The target is a bacterial DOPA 4,5-dioxygenase.

Target sequence: MEKDIIKITGFHAHVYFDPMSREAATRIREGLDTKFDVRLGRWHDQPVGPHPKAMYQVAFLPNQFDKVVPWLMLNREGLVILVHPETGNDVADHTDNSLWLGEKLELNIDFLRR

Starting nanobody, numbered sequentially along the chain: QVQLVESGGGLVQPGGSLRLSCAASGFTFENHSMGWFRQDPGKEREFVAALLSDGGTTAYADSVKGRFTISRDNAKNTLYLQMNNPKPEDTAVYYCARINSLFRRFNASEYPYWGQGTQVTVSS

Predicted starting complex, target first:
Amino acid sequence: MEKDIIKITGFHAHVYFDPMSREAATRIREGLDTKFDVRLGRWHDQPVGPHPKAMYQVAFLPNQFDKVVPWLMLNREGLVILVHPETGNDVADHTDNSLWLGEKLELNIDFLRR
Amino acid sequence: QVQLVESGGGLVQPGGSLRLSCAASGFTFENHSMGWFRQDPGKEREFVAALLSDGGTTAYADSVKGRFTISRDNAKNTLYLQMNNPKPEDTAVYYCARINSLFRRFNASEYPYWGQGTQVTVSS
């Protein structure tokens, strides 16, 4: 059954990093902050929720998708990035509805079912 | 480095007009949502007007709707607030802020980038 993209109210991107790549994550974050109408979440230097690595969240409205995501494709410096919609179904948004730049990480989906 | 600098404040008579300006630098101005807030001594900053990055969506506090107009000039990296028919209760320090389009309620505590403020005094 076809699902209507109008159900997407926003997007999140999660920029994953480790101690060796934190400077690259900083450059990406500064670029996002200066160039696009996004909301930058806190730095999480330890895994939190479903996320298996350090990361920060980037939130944006659908009208930013075709600006933010292509910029990340070209400027991620090899960092893994999860992009997912906000549809009201957190499990599906982090699984079937997700988009990965670079490798796909194994998320702890059980945090999303609670 | 994000910088926001307000100007144009001063003394105005009721029924007159005043235009505030906010010069922006350190970010891609045309891509960002902007807002005006104001503050009375001893009170929290309150929302006045917002202009979202989509270029057309505006919002106004009920107390200023129909009297104040927010606008921008992307070529000059400048945000404006046109204050028509000001009232004594509009007396406040006015602040420019970089906001974002994700918040439906423009709460001042959500934003990190502010100008220094410009005083507007409406004489009685």

Every structure and every verdict on binding here is a computed prediction, not a measurement.

## Variant 1: L102→M

In the binder's CDR3 loop, L102 rests against target residues R39, A59, F60 and L61. With methionine there, the variant ranks about level with the starting design, which remains the incumbent, or best design so far. M102 reaches the same residues, so a longer, more flexible hydrophobic chain seems to add nothing.

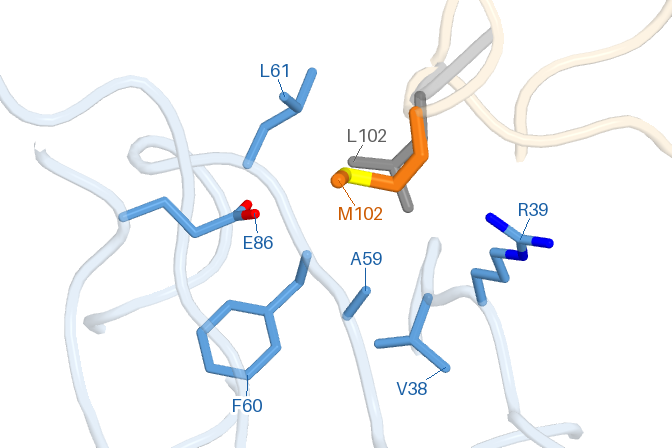
L102→M, with the old side chain gray, the new one orange, and target residues including R39, A59, F60 and L61 blue. In every panel, a dashed line is a polar contact in that particular model; the discussion ignores those that don't recur across predictions.

## Variant 2: F27→L

F27 in CDR1 lies against the target's T34. Replacing it with leucine makes the design rank far lower, and no reliable binding position is predicted. Leucine is still hydrophobic, which suggests that the ring's size or flat shape matters, either for covering T34 or for supporting CDR1.

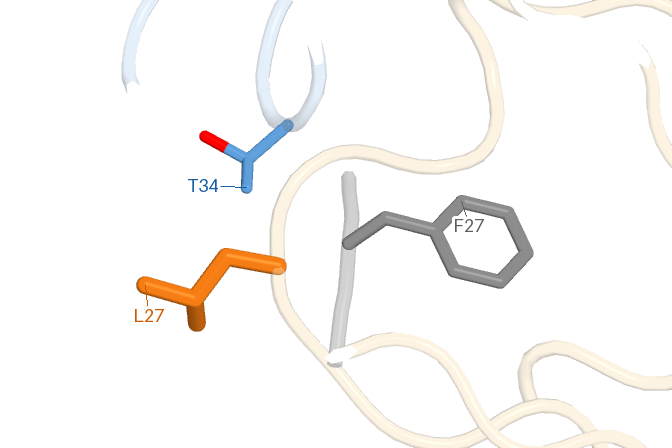
F27→L beside target T34, overlaid on the incumbent's pose.

## Variant 3: F27→Y and H32→F

Both mutations fall in CDR1, where F27 touches target T34, while H32 hydrogen-bonds to the backbone of target D33 and F36 and leans on K35 and F36. The pair ranks lower.

Y27 still meets T34. F32 lies along target T34 through D37 but makes no hydrogen bonds, and the binder's S53 stops packing against D37. Losing histidine's polar ring is a plausible cause, though this variant cannot separate the mutations.

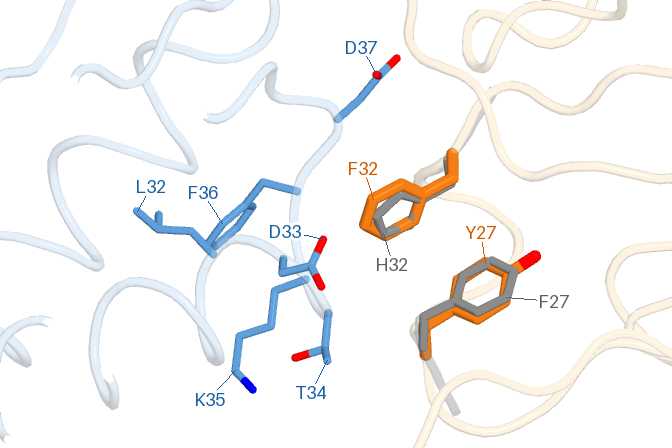
F27→Y and H32→F with target residues L32 through D37.

## Variant 4: N100→G

N100 in CDR3 only grazes target D37, V38 and R39. Removing its side chain gives a lower-ranking design, in which G100 keeps just a faint contact with D37. Those light contacts may be useful, or glycine may make the loop too flexible.

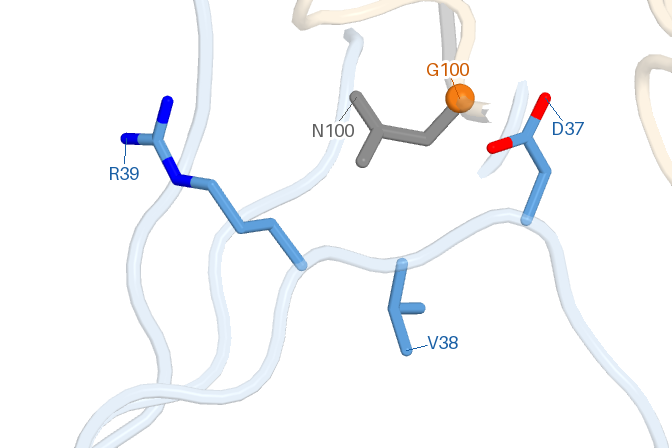
N100→G near target D37, V38 and R39.

## Variant 5: F27→E

Here glutamate replaces the CDR1 ring that sits against target T34. The variant ranks far lower and has no dependable predicted pose. A charge is probably ill-suited to this packing role, and together with the leucine result, this points to a need for an aromatic ring.

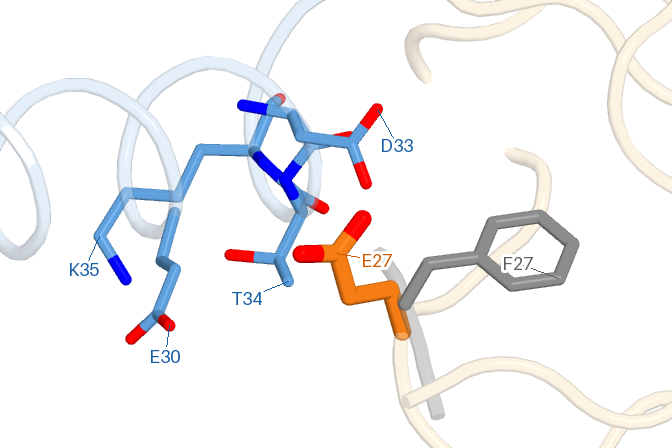
F27→E placed on the incumbent's pose, with target E30, D33, T34 and K35.

## Variant 6: R98→E

R98 in CDR3 forms a salt bridge with target D33 and hydrogen-bonds to its backbone. With the charge reversed, the design ranks far lower, and its placement on the target becomes uncertain. Glutamate can replace neither interaction and would likely repel D33.

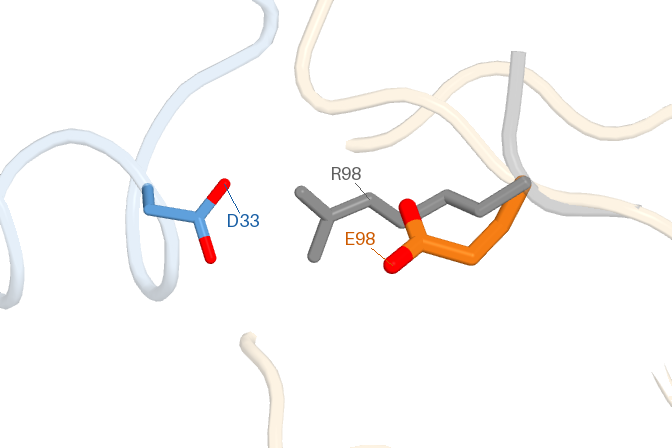
R98→E and target D33, shown in the incumbent's pose.

## Variant 7: S101→N

S101 in CDR3 hydrogen-bonds to target D37 through both its backbone and its hydroxyl. Asparagine in its place ranks lower. N101 keeps the backbone bond and touches target L61, but the side-chain bond is gone. Serine's short reach appears to put a donor just where D37 can accept it.

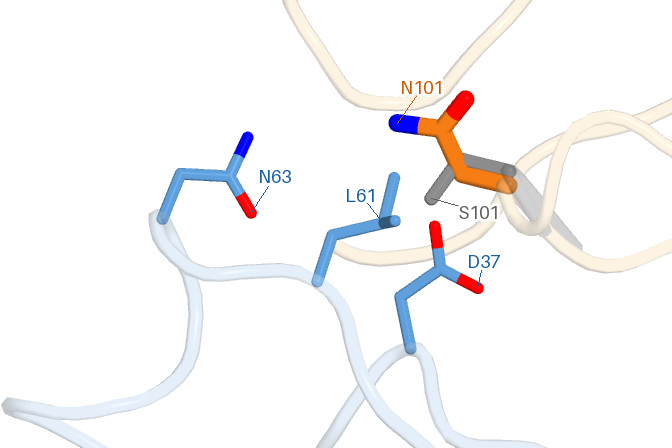
S101→N among target D37, L61 and N63.

## Variant 8: G26→H

G26, at the start of CDR1, makes only glancing contact with target T34. Introducing histidine leaves the ranking essentially unchanged, and the mutation is not kept. H26 hardly touches T34 either, so the added ring seems to find no partner.

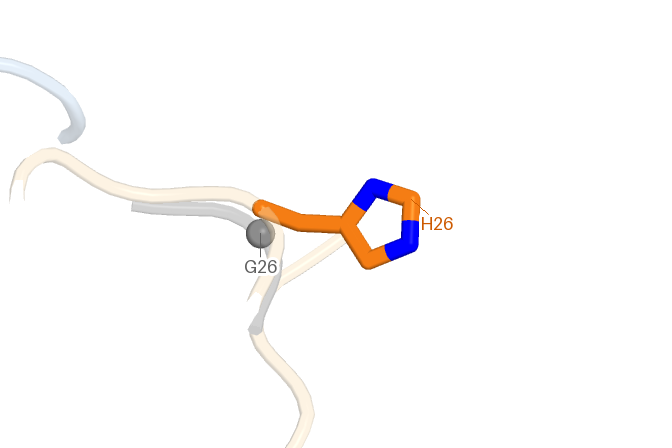
G26→H, with no target residue near enough to draw.

## Variant 9: R98→L and S101→Y

These CDR3 mutations replace R98, which pairs with target D33, and S101, which hydrogen-bonds to target D37. Together they rank far lower, with no trustworthy pose to inspect. Leucine cannot form a salt bridge, and tyrosine may be too large for serine's place, but the share of each is unknown.

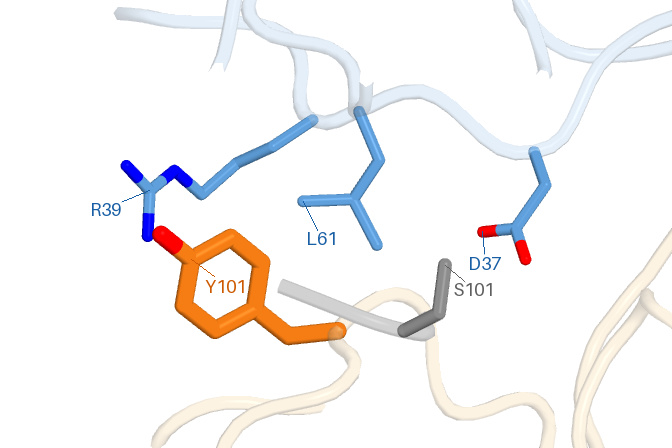
S101→Y superimposed on the incumbent's pose, with target D37, R39 and L61.

## Variant 10: D54→E

D54 in CDR2 scarcely reaches target N63, and glutamate carries the same charge one carbon farther out. The variant ranks about the same, so the starting design stays the incumbent. E54 now rests against N63, but that contact alone is apparently worth little.

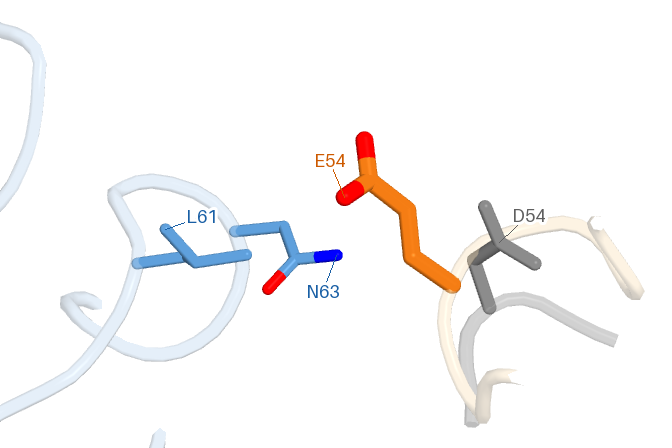
D54→E next to target L61 and N63.

## Variant 11: T28→I

T28 in CDR1 holds target T34 through a backbone-to-backbone hydrogen bond. The isoleucine variant ranks higher and becomes the incumbent.

I28 preserves that bond and adds packing against target K35. Isoleucine branches at the beta carbon as threonine does, so it probably maintains the local backbone shape while offering more nonpolar surface to the hydrocarbon part of the lysine.

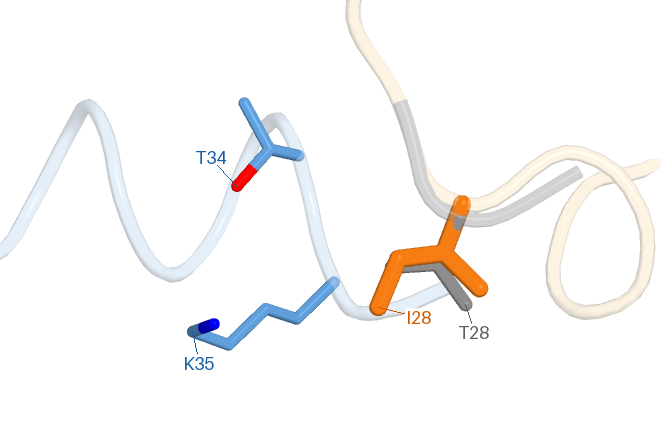
T28→I with target T34 and K35.

## Variant 12: S53→Y

S53 in CDR2 sits against target D37 and hydrogen-bonds to it. Tyrosine here ranks far lower than the new incumbent. Y53 still touches D37 but loses the bond, and the binder's S101 loses contact with target L61. The long ring likely carries the hydroxyl past the carboxylate and crowds its neighbors.

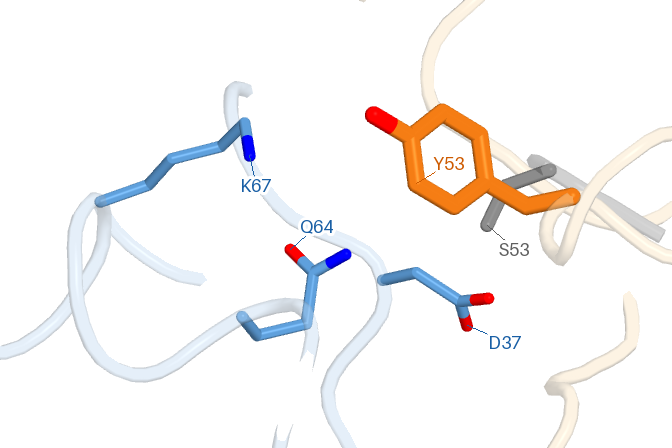
S53→Y near target D37, Q64 and K67.

## Variant 13: H32→I

In the incumbent's CDR1, H32 bonds to the target backbone at D33 and F36 and nestles against T34, K35 and F36. Changing it to isoleucine lowers the ranking. Only the packing with F36 survives. Like phenylalanine earlier, isoleucine has no polar side-chain atoms, which strengthens the case that histidine's hydrogen bonds matter.

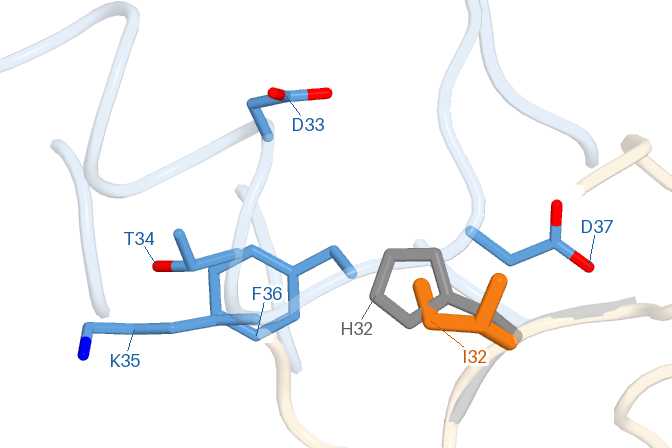
H32→I along target residues D33 through D37.

## Variant 14: L102→V

This mutation shortens the CDR3 leucine that covers target R39, A59, F60 and L61. The design ranks higher, and V102 joins I28 in the incumbent.

Valine touches the same residues, so the contacts do not explain the gain. Since the longer methionine made no difference, a compact, less flexible side chain may simply settle more easily on this patch.

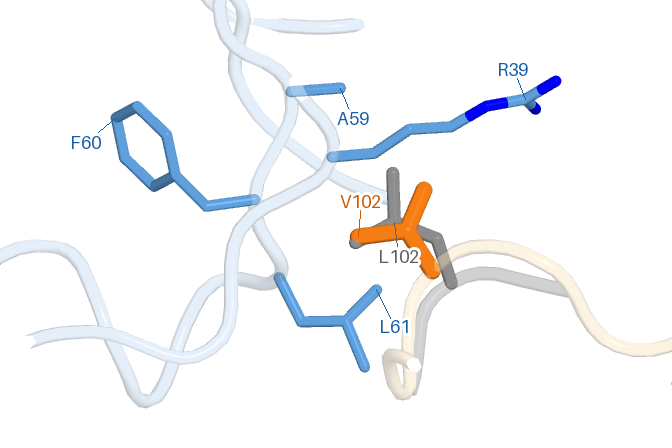
L102→V against target R39, A59, F60 and L61.

## Variant 15: D54→E

Glutamate again replaces the CDR2 aspartate that brushes target N63, now in a binder carrying I28 and V102. The result is roughly a tie, and the incumbent stands. E54 packs against N63, while the binder's F103 gains contact with target R39 and V102 loses target L61. These changes may offset one another.

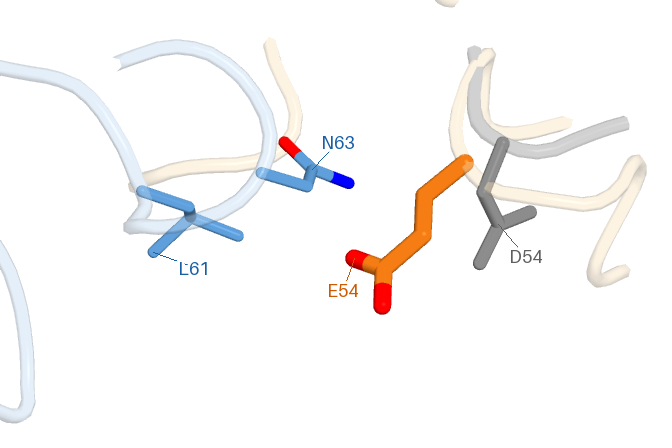
D54→E alongside target L61 and N63.

## Variant 16: D54→E and F103→N

The same CDR2 mutation now comes with one in CDR3. In the incumbent, D54 only skims target N63, and F103 only skims target R39. This combination ranks higher, and both mutations are carried forward.

E54 now hydrogen-bonds to N63 as well as packing against it. N103 has no lasting target contact, and the binder's E110 loses a salt bridge with R39. Because D54→E alone made no difference to the same incumbent, F103→N appears necessary, whether it acts by itself or through E54. Removing the ring may let the loops settle so that the new bond forms.

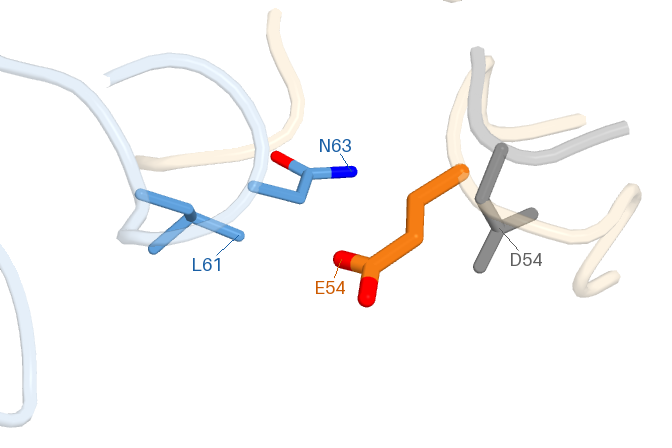
D54→E in the double mutant, with target L61 and N63.

## Variant 17: N31→D

N31 in CDR1 hydrogen-bonds to the backbone of target K35. Aspartate, similar in shape but negatively charged, ranks far lower. The binder adopts a different pose, with D31 touching and hydrogen-bonding to target H44. Aspartate lacks the amide's hydrogen-bond donor, and its charge may be unwelcome near target D33 and D37.

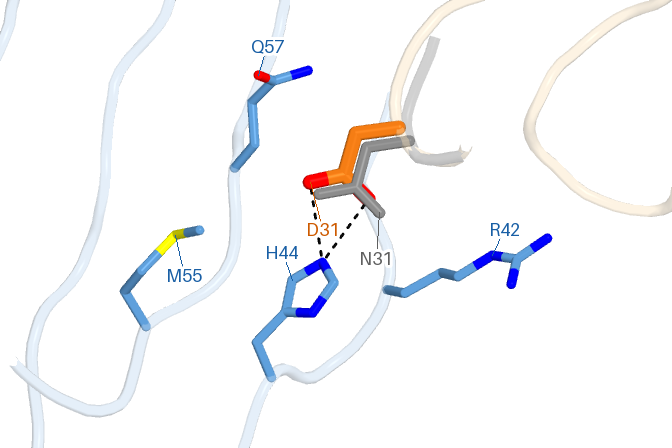
N31→D with target R42, H44, M55 and Q57, the incumbent overlaid on the variant's pose.

## Variant 18: I99→S

I99 in CDR3 has only marginal contact with target D37. With serine there, the variant ranks far lower and cannot be placed on the target with confidence. Direct contacts do not account for this. The isoleucine may instead brace CDR3 from within, positioning the binder's R98 and S101.

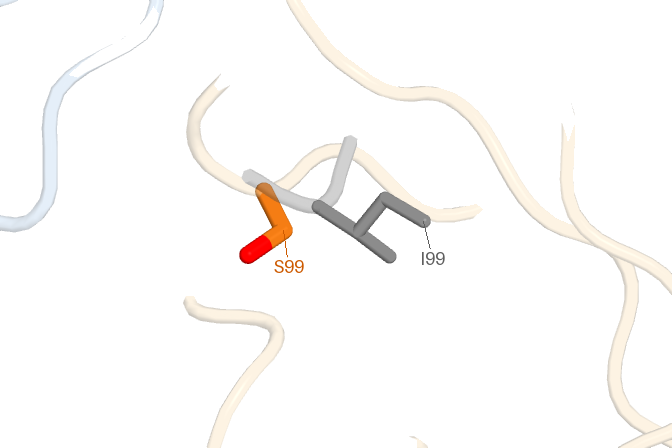
I99→S on the incumbent's pose, with no target residue close enough to show.

## Variant 19: G26→T

Threonine replaces the CDR1 glycine that lightly touches target T34. The design ranks far lower, and the incumbent is retained. The pose shifts, bringing T26 against target R114, while the binder's F27, H32 and S53 lose their packing with target T34, K35 and D37, respectively. Histidine was tolerated here in the starting design, so the trouble may be beta branching that strains the loop, rather than size.

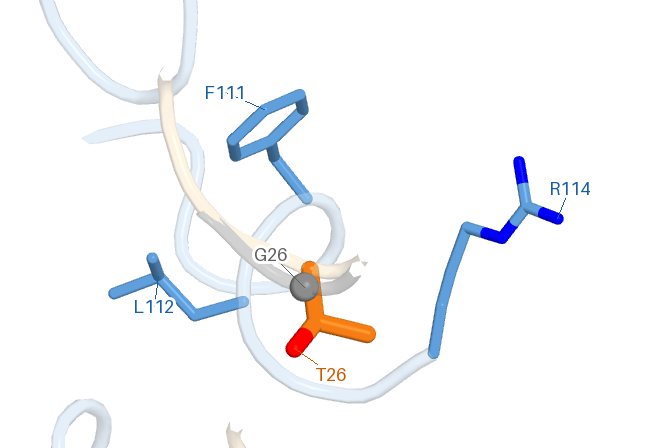
G26→T with target F111, L112 and R114, the incumbent superimposed on the variant's pose.

## What this target wants

The best design is variant 16, which carries T28→I, D54→E, L102→V and F103→N. It ranks far higher than the start, and its interface is predicted with confidence.

Final sequence: QVQLVESGGGLVQPGGSLRLSCAASGFIFENHSMGWFRQDPGKEREFVAALLSEGGTTAYADSVKGRFTISRDNAKNTLYLQMNNPKPEDTAVYYCARINSVNRRFNASEYPYWGQGTQVTVSS

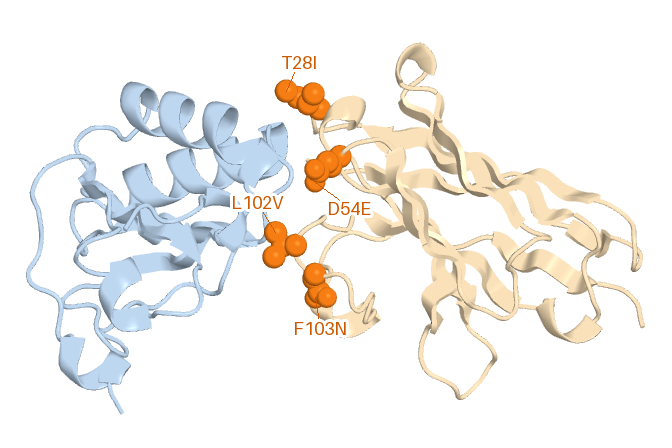
The final complex, with the target pale blue, the binder pale orange and the side chains that differ from the start as orange spheres.

The predictions favor a binder that meets the target's D33–D37 stretch with well-placed polar groups. The binder's R98 supplies a positive charge for target D33, supported by a hydrogen bond from Y113. Its small serines, S33, S53 and S101, bond to target D37, while its N31 and H32 bond to the target backbone.

Around this polar center, the favored binder residues are an aromatic ring at 27 against target T34, isoleucine at 28 against target K35, and a compact valine at 102 against target R39 and A59–L61. Glutamate at 54 reaches target N63, but improves the ranking only alongside asparagine at 103.

The predictions disfavor acidic residues at binder positions 27, 31 and 98, larger side chains at 53 and 101, and nonpolar replacements for H32. They also argue against threonine at 26, serine at 99 and glycine at 100, where the original residues had little contact with the target but may shape the loops that hold it.